# Reshaping a minibinder against the methyltransferase RsmD

The target is the 16S rRNA (guanine(966)-N(2))-methyltransferase RsmD from Bacillota.

Target sequence: MRVITGTARGRRLTTREGSETRPTPERVKEAIFSIIQFQVEGRRVLDAFAGSGQLGIEALSRGAAYADFLDSSKESVNVIQKNLEATGLAQRAAVHQTDALLFLQRKAIPYDLCFLDPPYRTGLLQQALPLCAAVMNPGGVIFCEHPDDETMPDCAGDFVKNRTYRYGKIMVTTFVHKDVSK

Starting minibinder: MRRLTLDMKARGKNARIARGAFRNMRRAIRYRFRKGASEEEIEEAFEEYADFYEKLATPDASVTMSLRFD

Predicted complex (target, then binder):
Amino acid sequence: MRVITGTARGRRLTTREGSETRPTPERVKEAIFSIIQFQVEGRRVLDAFAGSGQLGIEALSRGAAYADFLDSSKESVNVIQKNLEATGLAQRAAVHQTDALLFLQRKAIPYDLCFLDPPYRTGLLQQALPLCAAVMNPGGVIFCEHPDDETMPDCAGDFVKNRTYRYGKIMVTTFVHKDVSK
Amino acid sequence: MRRLTLDMKARGKNARIARGAFRNMRRAIRYRFRKGASEEEIEEAFEEYADFYEKLATPDASVTMSLRFD
Repeated sequence: MRVITGTARGRRLTTREGSETRPTPERVKEAIFSIIQFQVEGRRVLDAFAGSGQLGIEALSRGAAYADFLDSSKESVNVIQKNLEATGLAQRAAVHQTDALLFLQRKAIPYDLCFLDPPYRTGLLQQALPLCAAVMNPGGVIFCEHPDDETMPDCAGDFVKNRTYRYGKIMVTTFVHKDVSK
Repeated sequence: MRRLTLDMKARGKNARIARGAFRNMRRAIRYRFRKGASEEEIEEAFEEYADFYEKLATPDASVTMSLRFD
């Protein structure tokens, strides 16, 4: 997999070893960043179930000011760090081996973009979404990747479901603040 | 009605990213201020952002941010 656009465009990203890793298809990543293409620069990003870090790294490459990467797996944390070094983006990033639900309960500078891409059908997305909404700036966007058989709520705190996009069996649902829905 | 002024100067490498970050921060802080956040709450939020972005600007750039209540 590769960085699509920005300062690290064309750089290769390492994935976890083994067949259990299922990276977001490049087509879906391209679609996510097409939705926000003029809204990435200067933003603070959370990649909450980061895996290889491809979503957060793409955001940094496109001019995001900073990204936090969360994963509970030591193997994933090592891969994310390697990819940040290989792309030259490490100084605008932090990698945390942590439970995302615990991390989201800490007080921190709010985020402008959040990617929620947990393992499917675990209930993690439904638990993480309201916690994520609580740490978002009002002008921010939450991206939820989910299978077509998982229903997303209509709202999470002050954030409301905006649109759902379909890419085969992969769905992407966006959430935006009820008072700033542009 | 209460007023809030946020200013920033950025030079060198990453100045474009820093200016983008400032615009996003200003929008967020102005929203909270308009919705009734106290001056103290706004100062705390501003200081967290400023510390963060000043650390990101070194060593090849300078970023200075300031906050003033009118």

All structures and binding outcomes here come from computer prediction, and none is a laboratory measurement.

## Helix 1 and the target's loops

Round 1 makes the changes R16E and I17T in the binder's first helix. Arg16 forms a salt bridge with target Glu41, and Ile17 rests against target Ala65 and Arg92. Predicted affinity falls, and the starting design remains the parent. The variant cannot be placed reliably, perhaps because glutamate repels Glu41 and threonine offers less hydrophobic surface.

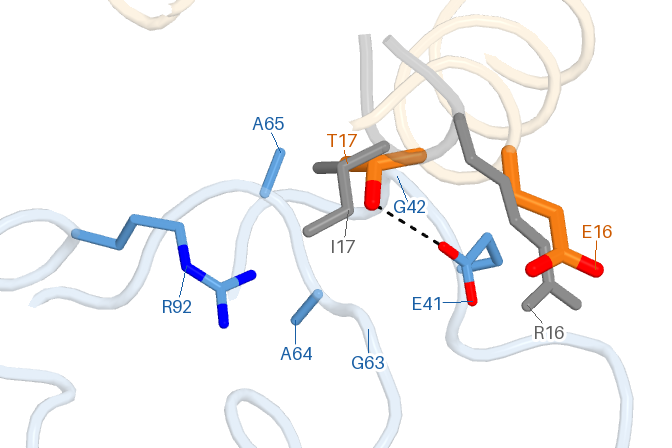
R16E and I17T near target Glu41, Ala65 and Arg92, with old side chains gray, new ones orange and target residues blue. Only one of the repeated predictions is pictured each time, with dashes for its possible hydrogen bonds; the text counts only contacts that most of the models share.

Round 2 tries K35Q in helix 1 and L56M in helix 2. Lys35 grazes target Asp179, while Leu56 lies against target Tyr66 and Arg92. Computed binding stays about level, and the parent is kept. Gln35 has no lasting partner and Met56 retains only Arg92, though small packing gains by binder Ile17 and Tyr31 may compensate.

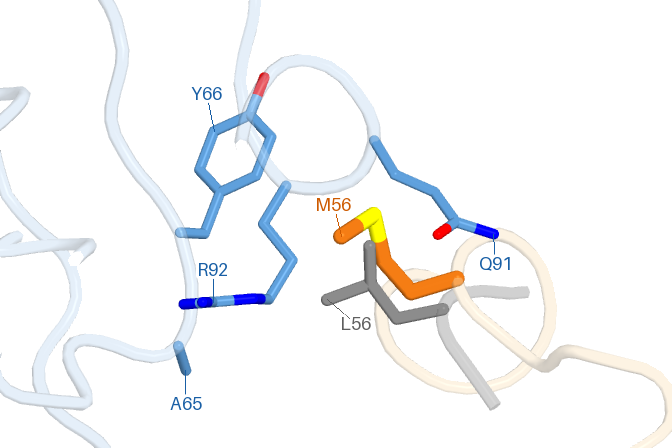
L56M beside target Tyr66 and Arg92.

Round 3 pairs A28L with Y31H. Ala28 sits against target Asn137, and Tyr31 covers target Pro138, Asp179 and Val180, hydrogen bonding to the aspartate. The predicted effect is negative, with no dependable binding mode. Leucine may crowd a tight spot, or histidine's smaller, more polar ring may cover the loops poorly.

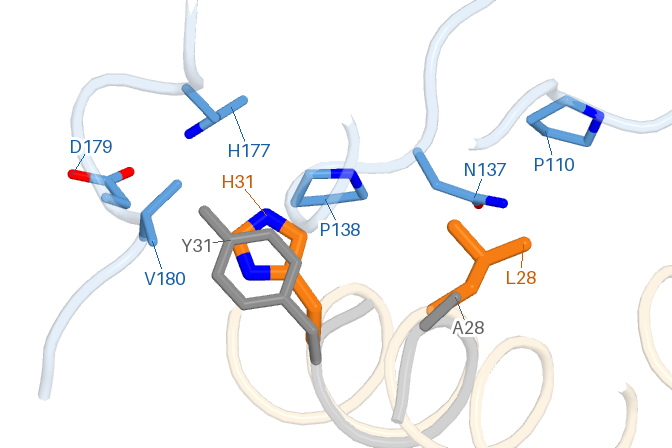
A28L and Y31H near target Asn137, Pro138 and Asp179.

Round 4 introduces N24R in helix 1 and E48A in helix 2. Asn24 hydrogen bonds to the backbone of target Glu41 and Gly42, and Glu48 leans on target Ile109. The modelled interaction gets stronger, so this variant becomes the parent. Arg24 reaches the backbone of target Gln39 and Glu41 and lies against target Arg43 despite their like charges. Ala48 keeps the Ile109 contact, and binder Tyr53 now meets target Arg44. Arginine's reach could help, as could removing a charge beside a hydrophobic residue, but neither change is tested alone.

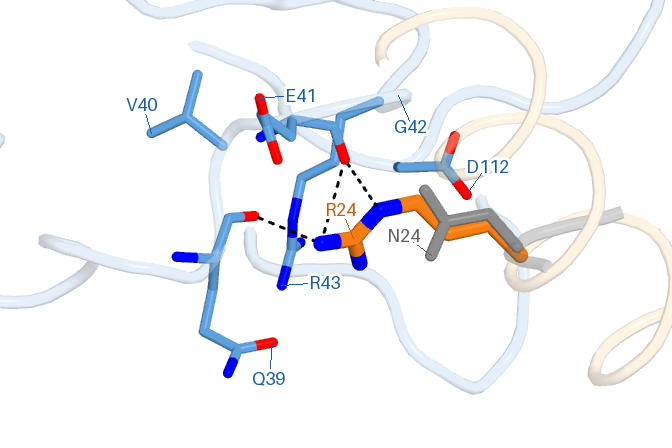
N24R beside target Gln39, Glu41, Gly42 and Arg43.

## The aromatic face of helix 2

Round 5 tests Y53R and A57Y. Tyr53 packs against target Arg44 and Ala65, whereas Ala57 has no regular partner. Computed binding drops sharply, and the binder's position becomes uncertain. A positive charge in place of a ring beside Arg44 is a plausible cause, although the added bulk at 57 could also interfere.

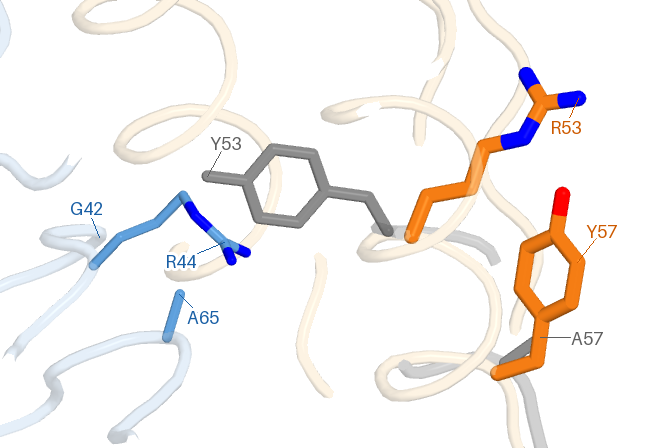
Y53R and A57Y with target Gly42, Arg44 and Ala65.

Round 6 combines I17R and Y49E. In the parent, Ile17 touches target Gly63 and Ala65, while Tyr49 lies on target Ile109 and hydrogen bonds to target Asn137. Predicted affinity falls a long way, and no convincing complex emerges. Both changes put charge where uncharged side chains pack, which probably carries a cost in shedding water.

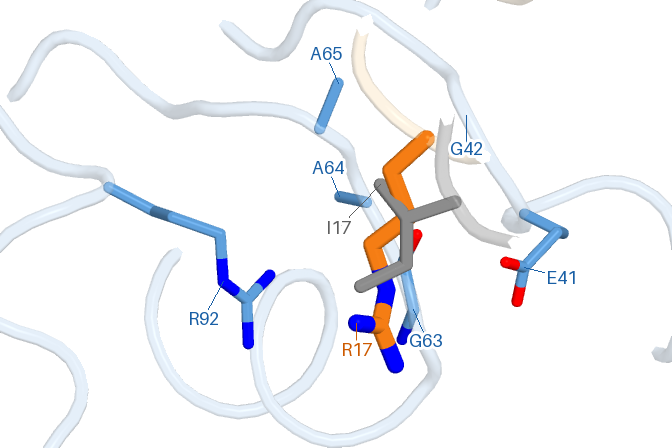
I17R near target Gly63, Ala65 and Arg92.

Round 7 brings R27Q and Y49K. Arg27 only skims target Gly139 and Val180, and Tyr49 holds its contacts with target Ile109 and Asn137. The predicted effect is strongly negative, again without a settled placement. Variants with either charge at 49 have now lost ground, suggesting that the tyrosine matters, though each carries a second change.

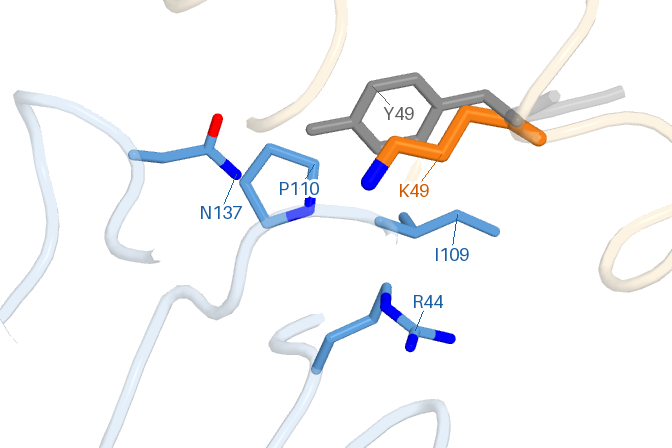
Y49K near target Arg44, Ile109 and Asn137.

In round 8 the changes are R24S and F52E. Arg24 bonds to the target backbone at Gln39 and Glu41, and Phe52 nestles among target Arg44, Tyr66 and Ile109. Computed binding goes down. Ser24 hydrogen bonds to target Asp112 instead, while Glu52 keeps the same neighbours and adds a salt bridge to Arg44. These polar contacts apparently cannot replace the backbone bonds and the aromatic ring.

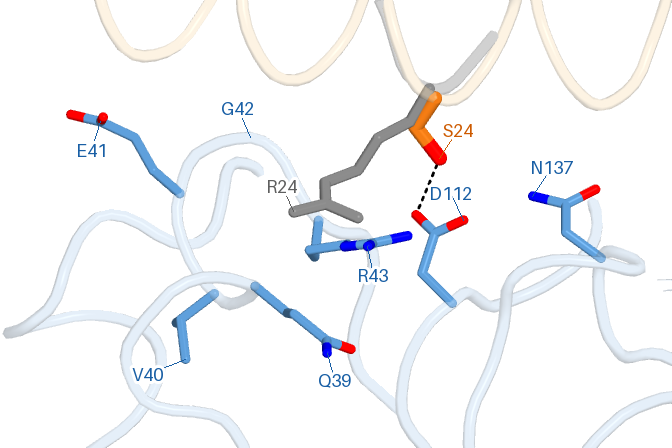
R24S near target Gln39, Glu41 and Asp112.

## Around the target's Gly42 and Pro138 loops

Round 9 applies G20Y and K35M. Gly20 brushes target Glu41 and Gly42, and in this parent Lys35 forms a salt bridge with target Asp179. The modelled interaction gets much weaker, leaving no trustworthy arrangement. A ring may not fit where glycine approaches the loop, and methionine cannot form the salt bridge. Since removing Lys35 was tolerated in an earlier parent, Tyr20 is the likelier cause.

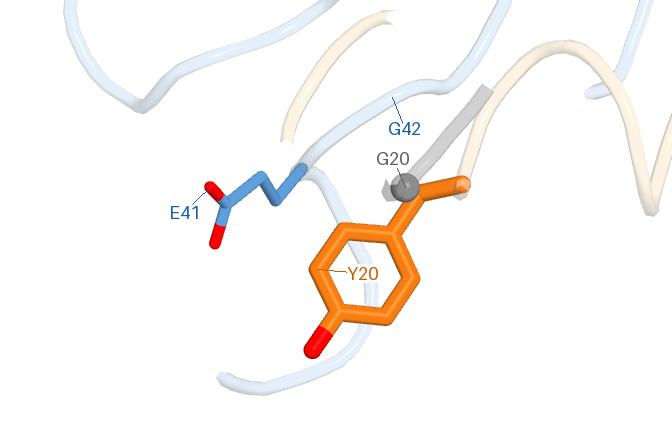
G20Y beside target Glu41 and Gly42.

Round 10 makes A18Y and R32Y, both in helix 1. Ala18 has no consistent target contact, and Arg32 just reaches target Pro110. Predicted affinity rises substantially, and this variant is the new parent. Tyr32 packs against target Pro138, while Tyr18 lightly touches target Gln91 and Arg92. Binder Ile17 regains Arg92, and binder Ala21 leaves target Gly42. Aromatic rings pair well with proline, making Tyr32 an attractive explanation, but the two changes are not separated.

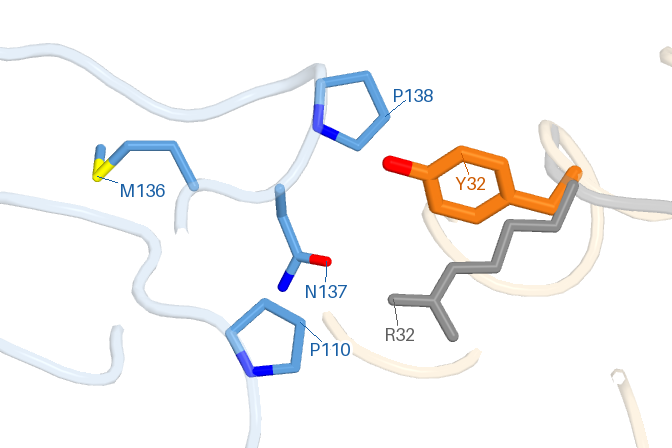
R32Y near target Pro110 and Pro138.

Round 11 tries A28Y and A57S. Ala28 rests on target Asn137, and Ala57 now grazes target Gln91. Computed binding goes down steeply. Tyr28 hydrogen bonds to target Asp112 and spreads over target Asn137 to Gly139, while Ser57 finds no stable partner. Binder Tyr31 stops packing against target Asp179, and binder Lys35 loses its salt bridge there. As with leucine earlier, bulk at 28 may disturb the fit.

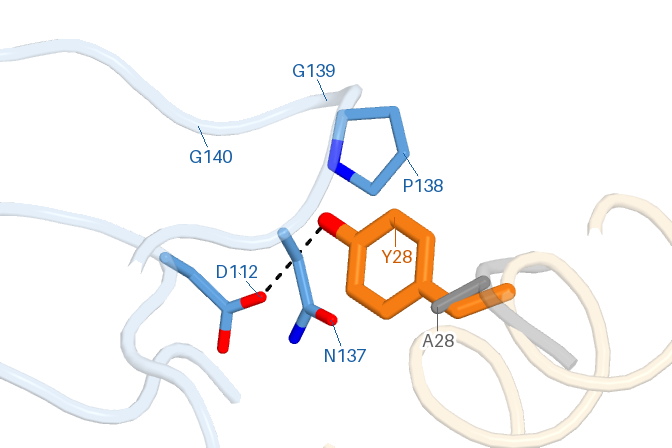
A28Y among target Asp112, Asn137, Pro138 and Gly139.

Round 12 pairs Y32F with F52S. Tyr32 lies on target Pro138, and Phe52 on target Tyr66 and Ile109. The modelled interaction weakens greatly. The binder shifts: Phe32 moves to target Pro110, Val135 and Met136, Ser52 hydrogen bonds to target Arg44 but misses Ile109, and binder Ile17 leaves its usual patch. The missing ring at 52 may have helped hold the helices in register.

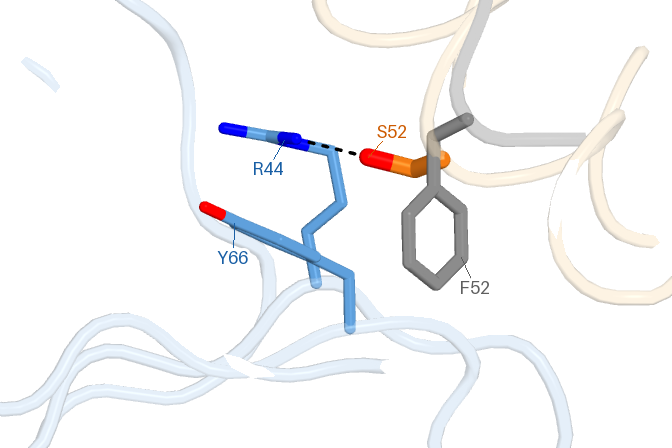
F52S near target Arg44 and Tyr66, with the parent laid onto the new pose.

Round 13 tests R23A and A57N. Arg23 has only a glancing contact with target Glu41, as Ala57 does with target Gln91. Predicted affinity falls markedly. Neither new residue engages the target steadily, and binder Ala48 and Tyr53 lose target Ile109 and Arg44, respectively. The slight contacts at the changed positions do not explain so large an effect.

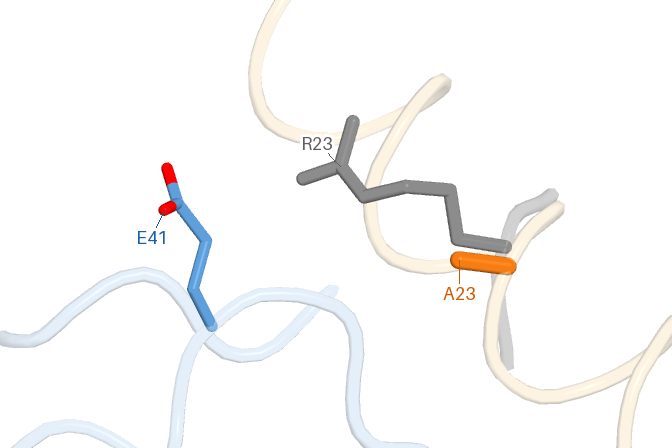
R23A beside target Glu41.

## The patches at Asp179 and Arg92

Round 14 removes two hydroxyls with Y18F and Y31F. Tyr18 skims target Gln91 and Arg92, while Tyr31 packs against target Pro138 and Asp179 and hydrogen bonds to the latter. The predicted effect is roughly neutral, so the parent stays. Phe18 makes no regular contact, but Phe31 keeps both neighbours and adds target His177 and Val180. Broader packing may offset the lost hydrogen bond.

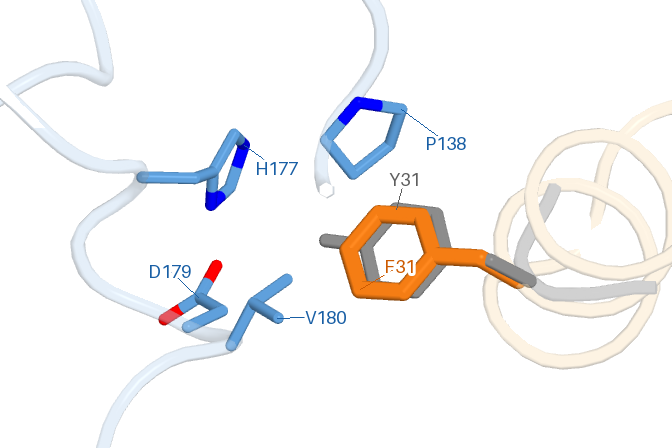
Y31F among target Pro138, His177, Asp179 and Val180.

Round 15 introduces K13Y and I17Y. Lys13, in a binder loop, brushes target Gln91, and Ile17 fits against target Gly63, Ala65 and Arg92. Computed binding drops heavily, and the model cannot seat the binder with confidence. Tyrosine may be too large at 17. Together with the threonine and arginine variants, this suggests a need for a medium-sized hydrophobic residue.

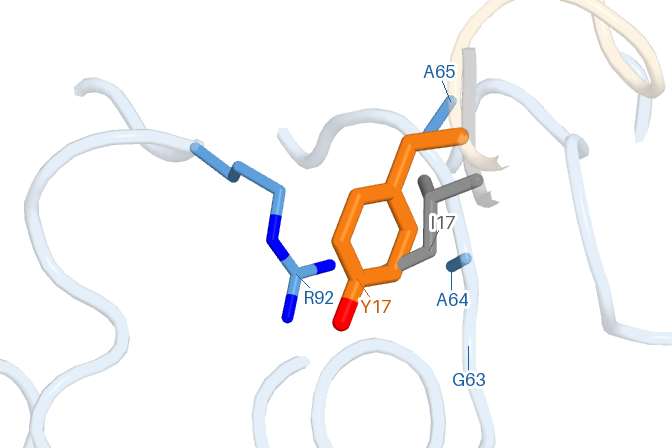
I17Y near target Gly63, Ala65 and Arg92.

Round 16 combines R16F with Y31F. Arg16 forms its salt bridge with target Glu41, and Tyr31 its hydrogen bond with target Asp179. Predicted affinity is essentially unchanged, and the parent is retained. Phe16 still packs against Glu41 and Phe31 again spreads to target His177 and Val180, while binder Lys35 loses its salt bridge. Packing seems able to stand in for these polar contacts.

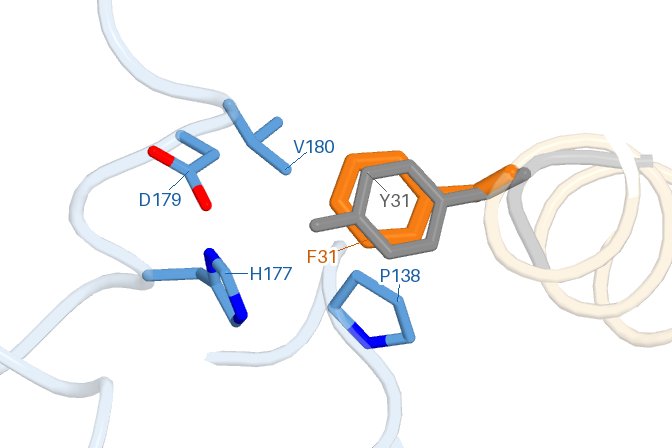
Y31F beside target Pro138, His177, Asp179 and Val180.

Round 17 makes Y18D and F52S. Tyr18 lies at the fringe of target Gln91 and Arg92, and Phe52 packs against target Tyr66 and Ile109. The modelled interaction gets far weaker, with no reliable placement. Every variant lacking the ring at 52 has lost ground, which points to that change, though Asp18 may contribute.

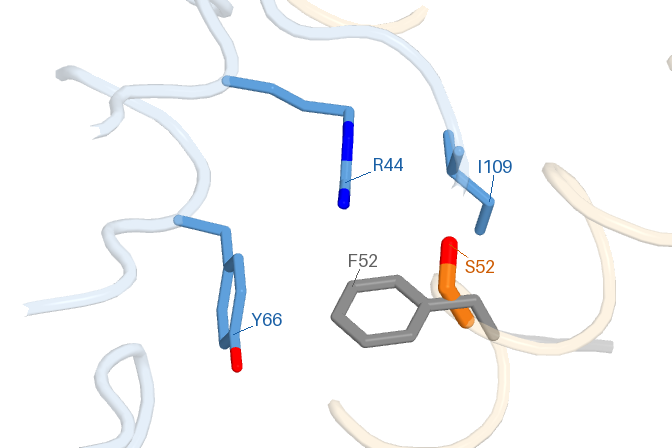
F52S near target Arg44, Tyr66 and Ile109, with the variant laid onto the parent's pose.

## What this surface asks of a binder

The best design is the round 10 variant, carrying A18Y, N24R, R32Y and E48A. Its interface is modelled with confidence, and its predicted binding is far stronger than the starting design's.

Final sequence: MRRLTLDMKARGKNARIYRGAFRRMRRAIRYYFRKGASEEEIEEAFEAYADFYEKLATPDASVTMSLRFD

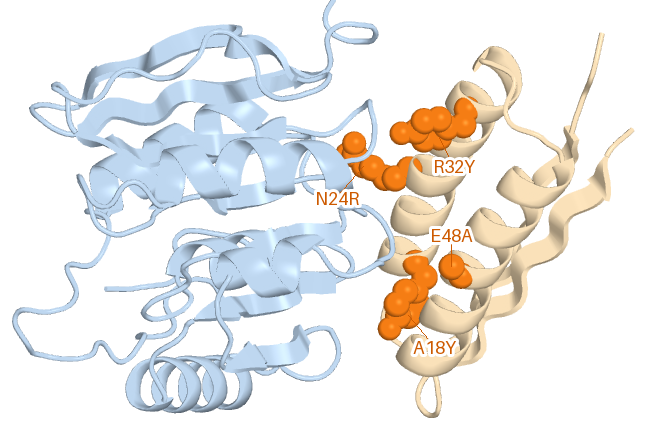
The whole final complex, with the target pale blue, the binder pale orange and side chains that differ from the start as orange spheres.

Because the changes came in pairs, preferences at single positions are inferences. On binder helix 2, the predictions favor aromatic residues at 49, 52 and 53, covering target Ile109, Tyr66, Arg44 and Ala65, with alanine at 48. On helix 1, they favor isoleucine at 17 against target Ala65, arginine at 24 to reach the backbone of target Gln39 and Glu41, and rings at 31 and 32 around target Pro138. Binder position 31 accepts tyrosine or phenylalanine, 18 and 16 tolerate phenylalanine, and the salt bridges from 16 and 35 appear dispensable.

The predictions disfavor bulk at binder positions 20 and 28, charged or small polar replacements for Ile17 and the helix 2 rings, and departures from Ala57. Here, keeping the packing intact seems to matter more than adding a hydrogen bond or salt bridge.